The target is molybdopterin-guanine dinucleotide biosynthesis protein B from Pseudomonadota.

Target sequence: MRIFGLVGRSGAGKTTLLEKIVPILRERGRRVSTMKHTHHDFDIDRPGKDSHRHRAAGADQVMVVCGRRWALTTETPETAEPDIDALIGEMAPTDVLLIEGFHAHSHPKIEVHRPSLGHALMWRPGGDVVAVACDEPPIDAAAPTLDLNSPAAIVDFILDDARWDRASS

Starting minibinder sequence: DDILRVRVLDADGRRYYLAAEIAEDGTAIGREAPGPFINVFQVDHEAVEPDAEGRIEAYVIYRGRLYRIVVDLRRVTFEARRVN

Predicted starting complex, target first:
């Protein structure tokens, strides 16, 4: 399984890039899953829906099923931090997992960057950001850079077996 | 024409506006300048913690080049160097 994070400053376009590269990965025969970390309280269901009422009544887990999909929600203890590795273990096997958030976890990350927004990079030498996908990529940069306007090139980078299949290096 | 303009937001919410001309060798030494700037790189203390000496390290892409910037909050200066 190949895991990449998408990171970036506010307004850089992380979700937009994800929406572009998932179909390309699928077209290339890869199973793709996504994970998103949010710091905000969230409900997958709307107030007044039966599943929301089950959870509000105190169910530890609620499963909703239809003919095309199912979803499982699990309440976590209010004092527990989610363990990303345990959460990955709960997911069905896939070829590529794209993670939005979980910045403190050491998985390799692609930074989405737009210089016109005027933010400093999240990328650092020796850090977990392994490439910067930039809408104005520098020609001669020490950091690996990708063209944000070429989602196919970003998918090529993600799928580069020679780069990522070694245990390490 | 190659002027790095940096806005720094410290832990107390103070804003500093620093500017430097980039020398031919890709180095710059910046000091406080009248702000606000239109084309400014923002260095946010909440995103980048200062070291024990009150210095903040940041990386920016400016005019097709990568620069390492070190802001010294005590002196209200920065040093920059192009990373090749």
């Amino acid at each position: 399984m190949r895991i990449f994070g998408l990171v970036g400053r506010s307004g850089a376009g992380k979700t937009t890039l994800l929406e572009k590269i998932v179909p390309i990965l699928r077209e290339r025969g890869r199973r793709v899953s996504t994970m998103k970390h949010t710091h905000h309280d969230f409900d997958i269901d709307r107030p007044g829906k039966d599943s929301h009422r089950h959870r509000a009544a105190g169910a530890d887990q609620v499963m909703v099923v239809c003919g095309r999909r199912w979803a499982l929600t699990t309440e976590t203890p209010e004092t527990a931090e989610p363990d990303i590795d345990a959460l990955i273990g709960e997911m069905a096997p896939t070829d590529v997992l794209l993670i939005e958030g979980f910045h403190a976890h050491s998985h390799p990350k692609i930074e989405v960057h737009r210089p016109s927004l005027g933010h400093a990079l999240m990328w650092r030498p020796g850090g977990d950001v392994v490439a910067v996908a930039c809408d104005e990529p520098p020609i001669d940069a020490a950091a690996p850079t990708l063209d944000l306007n070429s989602p196919a090139a970003i998918v090529d980078f993600i799928l580069d077996d020679a780069r990522w299949d070694r245990a390490s290096s | 024409d190659d002027i790095l303009r940096v806005r720094v937001l410290d832990a107390d919410g103070r804003r500093y506006y620093l500017a430097a001309e980039i020398a031919e060798d890709g180095t710059a030494i910046g000091r406080e300048a009248p702000g606000p700037f239109i084309n400014v790189f923002q260095v946010d203390h909440e995103a980048v913690e200062p070291d024990a000496e009150g210095r903040i390290e940041a990386y920016v892409i400016y005019r097709g080049r990568l620069y390492r910037i070190v802001v010294d909050l005590r002196r209200v200066t920065f040093e920059a160097r192009r990373v090749n």

Every structure and outcome here is computed, and none is measured in an experiment.

The first variant makes the swap Val40Leu in the starting design, our initial template, at a loop residue that grazes target Gly118. The predicted effect is neutral, so the template stands. Leucine touches Gly118 just as lightly, and although binder Gln42 gains a hydrogen bond to the backbone of target Leu117, the extra carbon seems to find nothing to pack against.

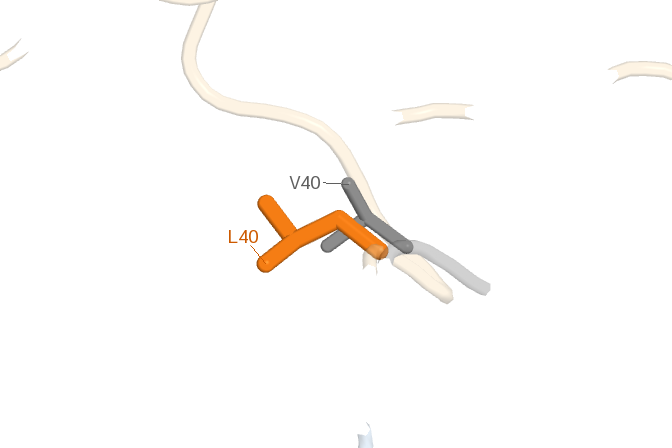
Val40Leu, with the old side chain gray and the new one orange; target residues, blue in close-ups, are here too distant to be drawn. In every panel, a dashed line is a polar contact in that particular model; the discussion ignores those that don't recur across predictions.

Arg65Asn removes a positive charge from strand 5, where the arginine brushes target Pro138 and Asp140. This variant ranks level with the template and is set aside. Asparagine keeps only the light touch on Pro138, suggesting that the approach to Asp140 is worth little.

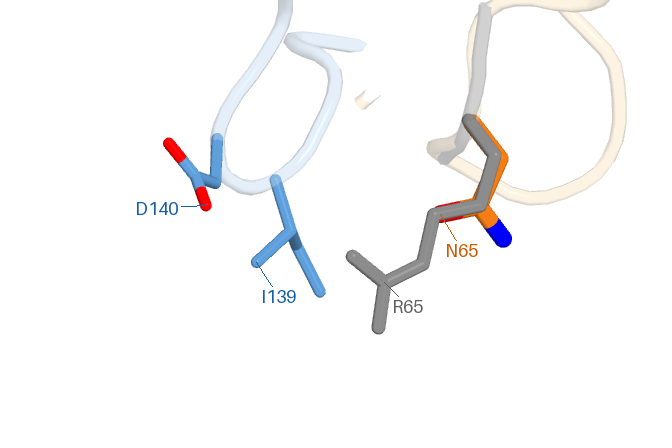
Arg65Asn beside target Ile139 and Asp140.

Arg65Glu reverses the charge of that same arginine near target Pro138 and Asp140. The calculation disfavors it, and the binder is no longer placed with confidence. Since neutral asparagine is tolerated, repulsion between glutamate and Asp140 is a likelier cause than the loss of arginine.

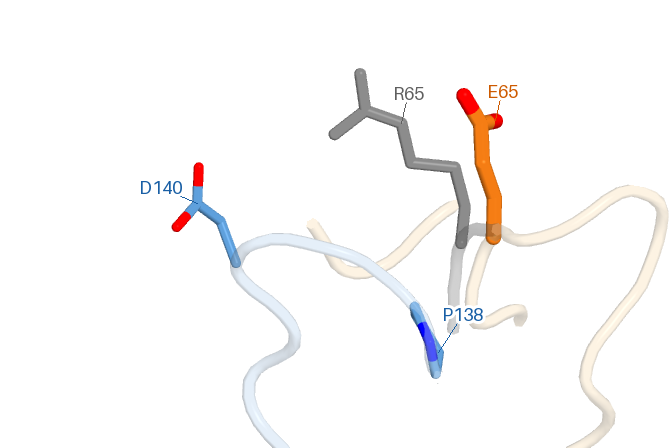
Arg65Glu with target Pro138 and Asp140.

Ala47Gly takes the methyl group off a loop residue in marginal contact with target Arg9. The result is a better predicted binder, which becomes the template. Gly47 has no stable contact of its own, but binder Gly64 now forms a main-chain hydrogen bond with target Ile139. A more flexible loop may let the binder settle differently.

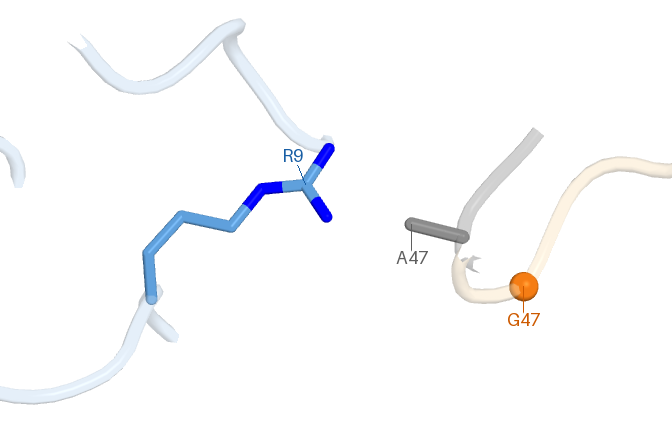
Ala47Gly near target Arg9.

On strand 2, Tyr16Arg replaces an aromatic residue that makes no lasting contact with the target. The swap is expected to enhance affinity and is carried forward. Arginine stays off the interface too, yet binder His45 now packs against target His119, while binder Glu46 rests on target Arg9 and hydrogen-bonds to the Ser10 backbone. The benefit appears indirect, perhaps through the seating of that loop.

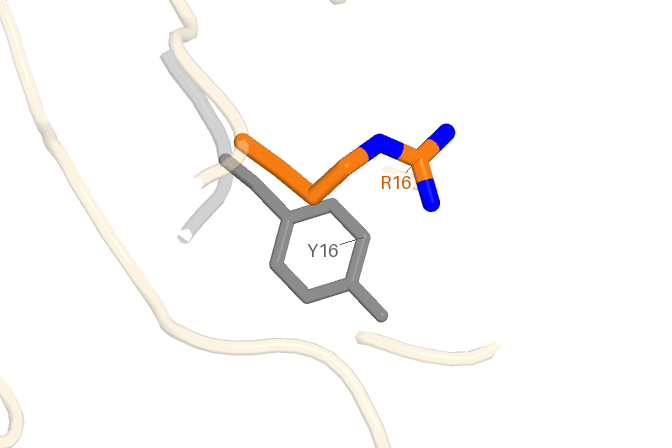
Tyr16Arg, with no target residue near enough to show.

Glu46Gly and Val83Lys come together, both in loops. Glu46 packs and forms a salt bridge with target Arg9 and hydrogen-bonds to Ser10, whereas Val83 only skims target Asp140 and Ala142. The pair ranks far lower and is dropped. No reliable pose emerges. Glycine cannot make the glutamate's side-chain contacts, and lysine adds charge and length, but their effects cannot be separated.

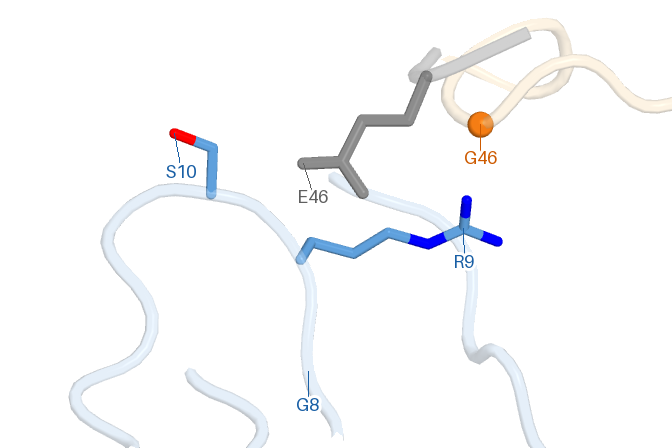
Glu46Gly with target Gly8, Arg9 and Ser10.

Another pair combines Glu46Trp, at the same contact with target Arg9 and Ser10, with Ile61Phe on strand 4, where isoleucine nestles among target His113, Pro115, Leu121 and Pro138. The predicted effect is strongly negative, and neither swap is kept. The binding geometry becomes uncertain. Phenylalanine may overfill a largely hydrophobic pocket, and tryptophan replaces a carboxylate with a bulky ring; either or both could be responsible.

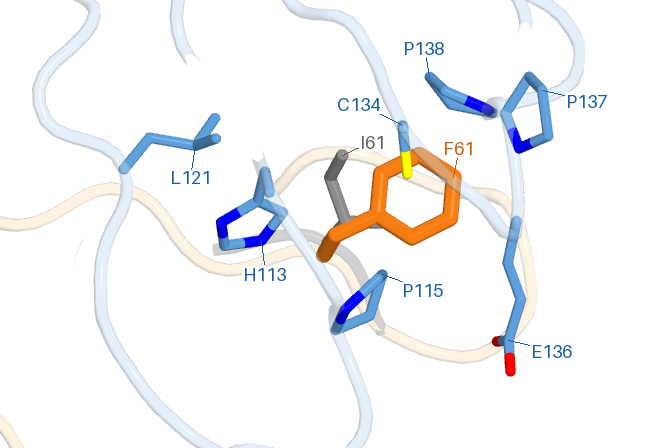
Ile61Phe laid onto the earlier design's pose, among target His113, Pro115, Leu121, Cys134 and Pro138.

Val40Ala shrinks the loop side chain that grazes target Gly118. Favored by the calculation, this variant takes over as template. Ala40 still hardly touches Gly118, but the main chain of binder Gln42 now hydrogen-bonds to the backbone of target Ala120, as does binder His45. Meanwhile binder Glu46 loses its packing on target Arg9 and its bonds to Ser10, so those are apparently dispensable. With leucine neutral here, simple crowding is an incomplete explanation; alanine may permit a loop shape that neither larger residue favors.

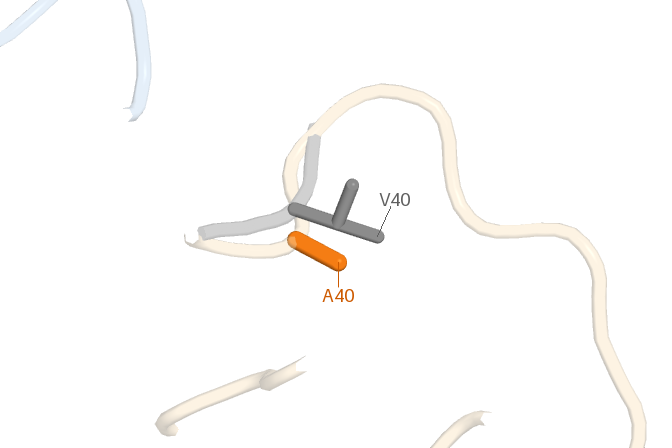
Val40Ala, with no target residue within drawing distance.

His45Leu alters the loop residue that lies against target Arg9, His119 and Ala120 and bonds to the Ala120 backbone. It gives a poorer predicted binder, so histidine stays. Leucine scarcely reaches Ala120, and binder Gln42 loses its main-chain bonds to target Gly118 and Ala120. Binder Phe41 gains packing on target Ser116, and binder Asp44 a backbone bond with Gly118, apparently without compensating. The polar imidazole probably helps hold the loop in register.

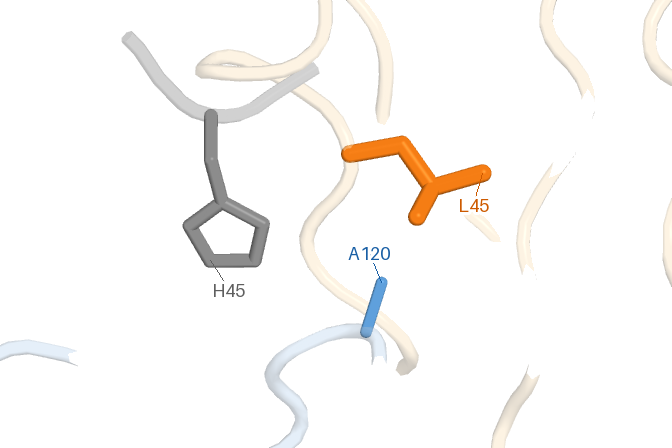
His45Leu near target Ala120, with the old binder laid onto the new pose.

Asp72Ser removes a charge from a strand 5 position with no persistent target contact. Predicted affinity is essentially unchanged, as is the template. Serine finds no partner either, consistent with a position outside the interface.

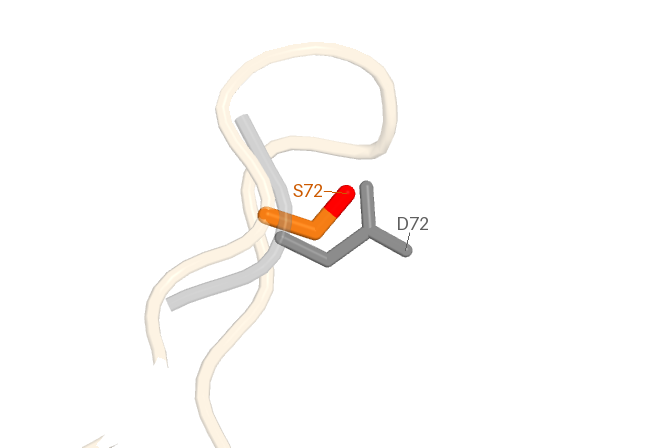
Asp72Ser, with no target residue close enough to appear.

Gln42Leu changes a loop residue whose main chain hydrogen-bonds to target Gly118 and Ala120. The swap is expected to reduce affinity sharply and is discarded. Leucine retains those bonds, so the contacts do not explain the result. Possibly the loop is better served by a polar side chain here.

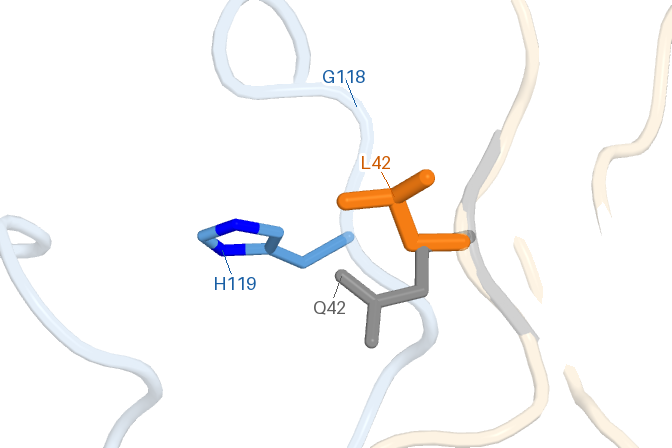
Gln42Leu alongside target Gly118 and His119.

Leu18Phe enlarges a strand 2 residue that has no regular contact with the target. The variant ranks lower, and leucine is retained. Phenylalanine also stays clear of the target, but binder His45 loses its bond to the backbone of target Ala120, while binder Gln42 gains one to that of target Leu117. The ring may disturb the binder's own packing and thereby nudge the loop.

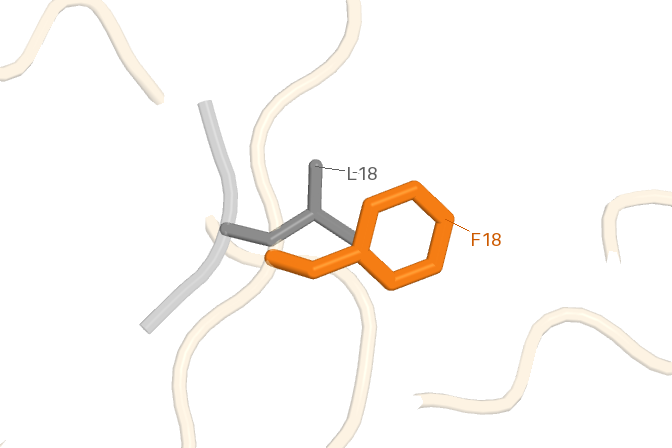
Leu18Phe, with no target residue in drawing range.

Ile38Arg and Gly64Arg put arginines at two loop positions. Ile38 has no settled target contact, and Gly64 shares a backbone hydrogen bond with target Ile139. The predicted effect is positive, and both enter the template. Arg38 remains unengaged, whereas Arg64 keeps the backbone bond, packs against Ile139 and adds a hydrogen bond to the backbone of target Pro137. Arginine's long stem and hydrogen-bonding tip suit such a surface, though neither swap is tested alone, so the gain belongs to the pair.

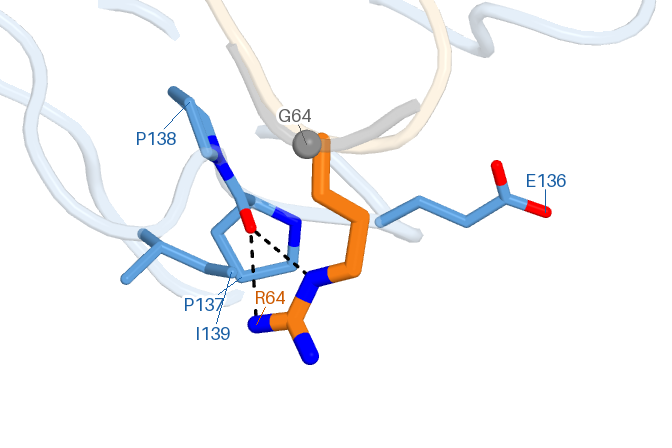
Gly64Arg with target Glu136, Pro137, Pro138 and Ile139.

His45Pro revisits the histidine that contacts target Arg9, His119 and Ala120. This swap is disfavored by the calculation and left behind. Proline keeps only the packing on Arg9. Like leucine, it loses the hydrogen bond to Ala120 and the contact with His119, which strengthens the inference that both matter.

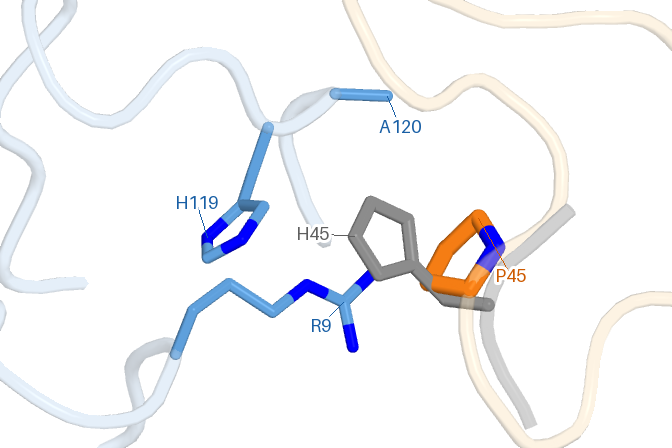
His45Pro with target Arg9, His119 and Ala120.

Tyr59Leu replaces a strand 4 tyrosine that pairs its backbone with target Leu121 and lies against Leu121, Trp123 and Pro125. The variant is a far poorer predicted binder and is not adopted. Leu59 holds no stable contact and the pose shifts, costing binder His45 its packing on target Ala120 and binder Glu57 its salt bridge with target Arg124. The broad aromatic ring likely anchors the strand on this hydrophobic patch in a way leucine cannot.

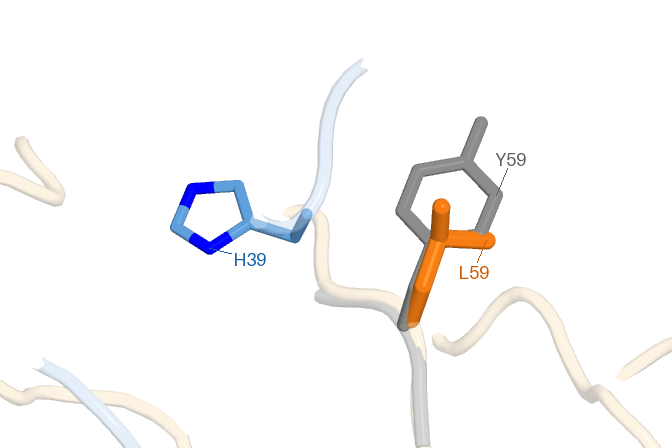
Tyr59Leu near target His39, with the old binder laid onto the new pose.

Phe41Ile exchanges a loop aromatic resting on target Gly118 for a branched aliphatic residue. The calculation has no clear preference, so phenylalanine remains. Isoleucine touches both Gly118 and His119, and binder Arg65 and Leu66 gain packing on target Ile139 and Ala141, respectively. Either hydrophobic side chain seems adequate, and added contacts need not raise predicted affinity.

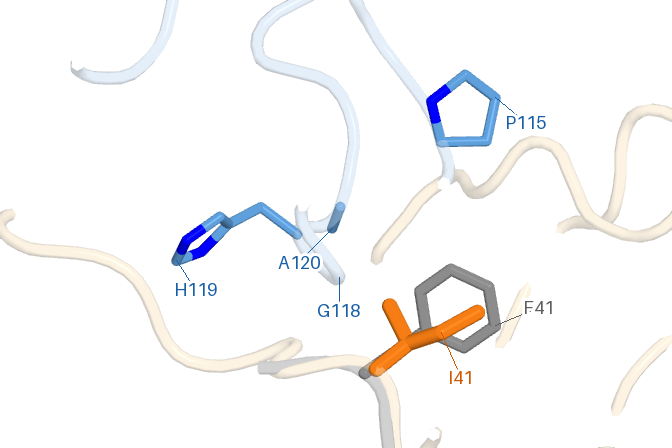
Phe41Ile with target Pro115, Gly118, His119 and Ala120.

The best design of the series carries Tyr16Arg, Ile38Arg, Val40Ala, Ala47Gly and Gly64Arg. It ranks far higher than the start, and its interface is predicted with confidence.

Final sequence: DDILRVRVLDADGRRRYLAAEIAEDGTAIGREAPGPFRNAFQVDHEGVEPDAEGRIEAYVIYRRRLYRIVVDLRRVTFEARRVN

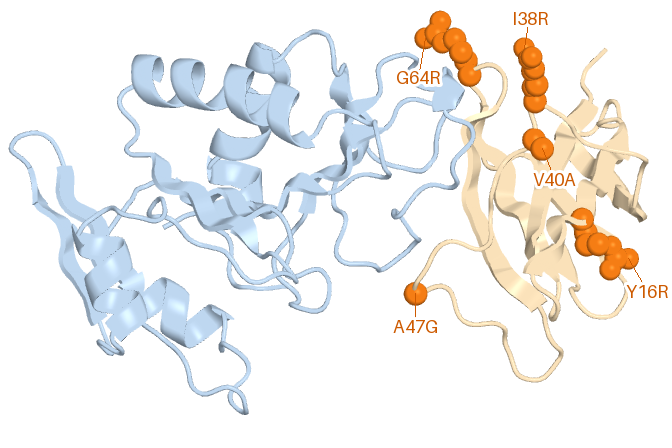
The whole final complex, with the target pale blue, the binder pale orange and the side chains that differ from the start as orange spheres.

The predictions favor a binder that engages this target's main chain, with backbone hydrogen bonds from binder position 42 to target Gly118 and Ala120, from 59 to Leu121, and from 64 to Ile139. Hydrophobic packing surrounds these bonds. Binder Tyr59, where the aromatic ring is strongly preferred to leucine, covers target Leu121, Trp123 and Pro125. The binder's aliphatic Val60 and Leu66 meet target Ala120 and Trp123, respectively, and its Ile61 fits among target Pro115, Leu121 and Pro138. Binder Glu57 supplies an acidic partner for target Arg124.

In the binder's loops, the calculation prefers histidine at 45, glutamine at 42 and small residues at 40 and 47, and accepts phenylalanine or isoleucine at 41. It also favors arginines at 38 and 64 together, and at 16 on strand 2. The swaps to avoid, by these predictions, are leucine at 42, 45 or 59, proline at 45, phenylalanine at 18, and an acid at 65 near target Asp140. Glu46Gly with Val83Lys and Glu46Trp with Ile61Phe are strongly disfavored too, but can be judged only as pairs.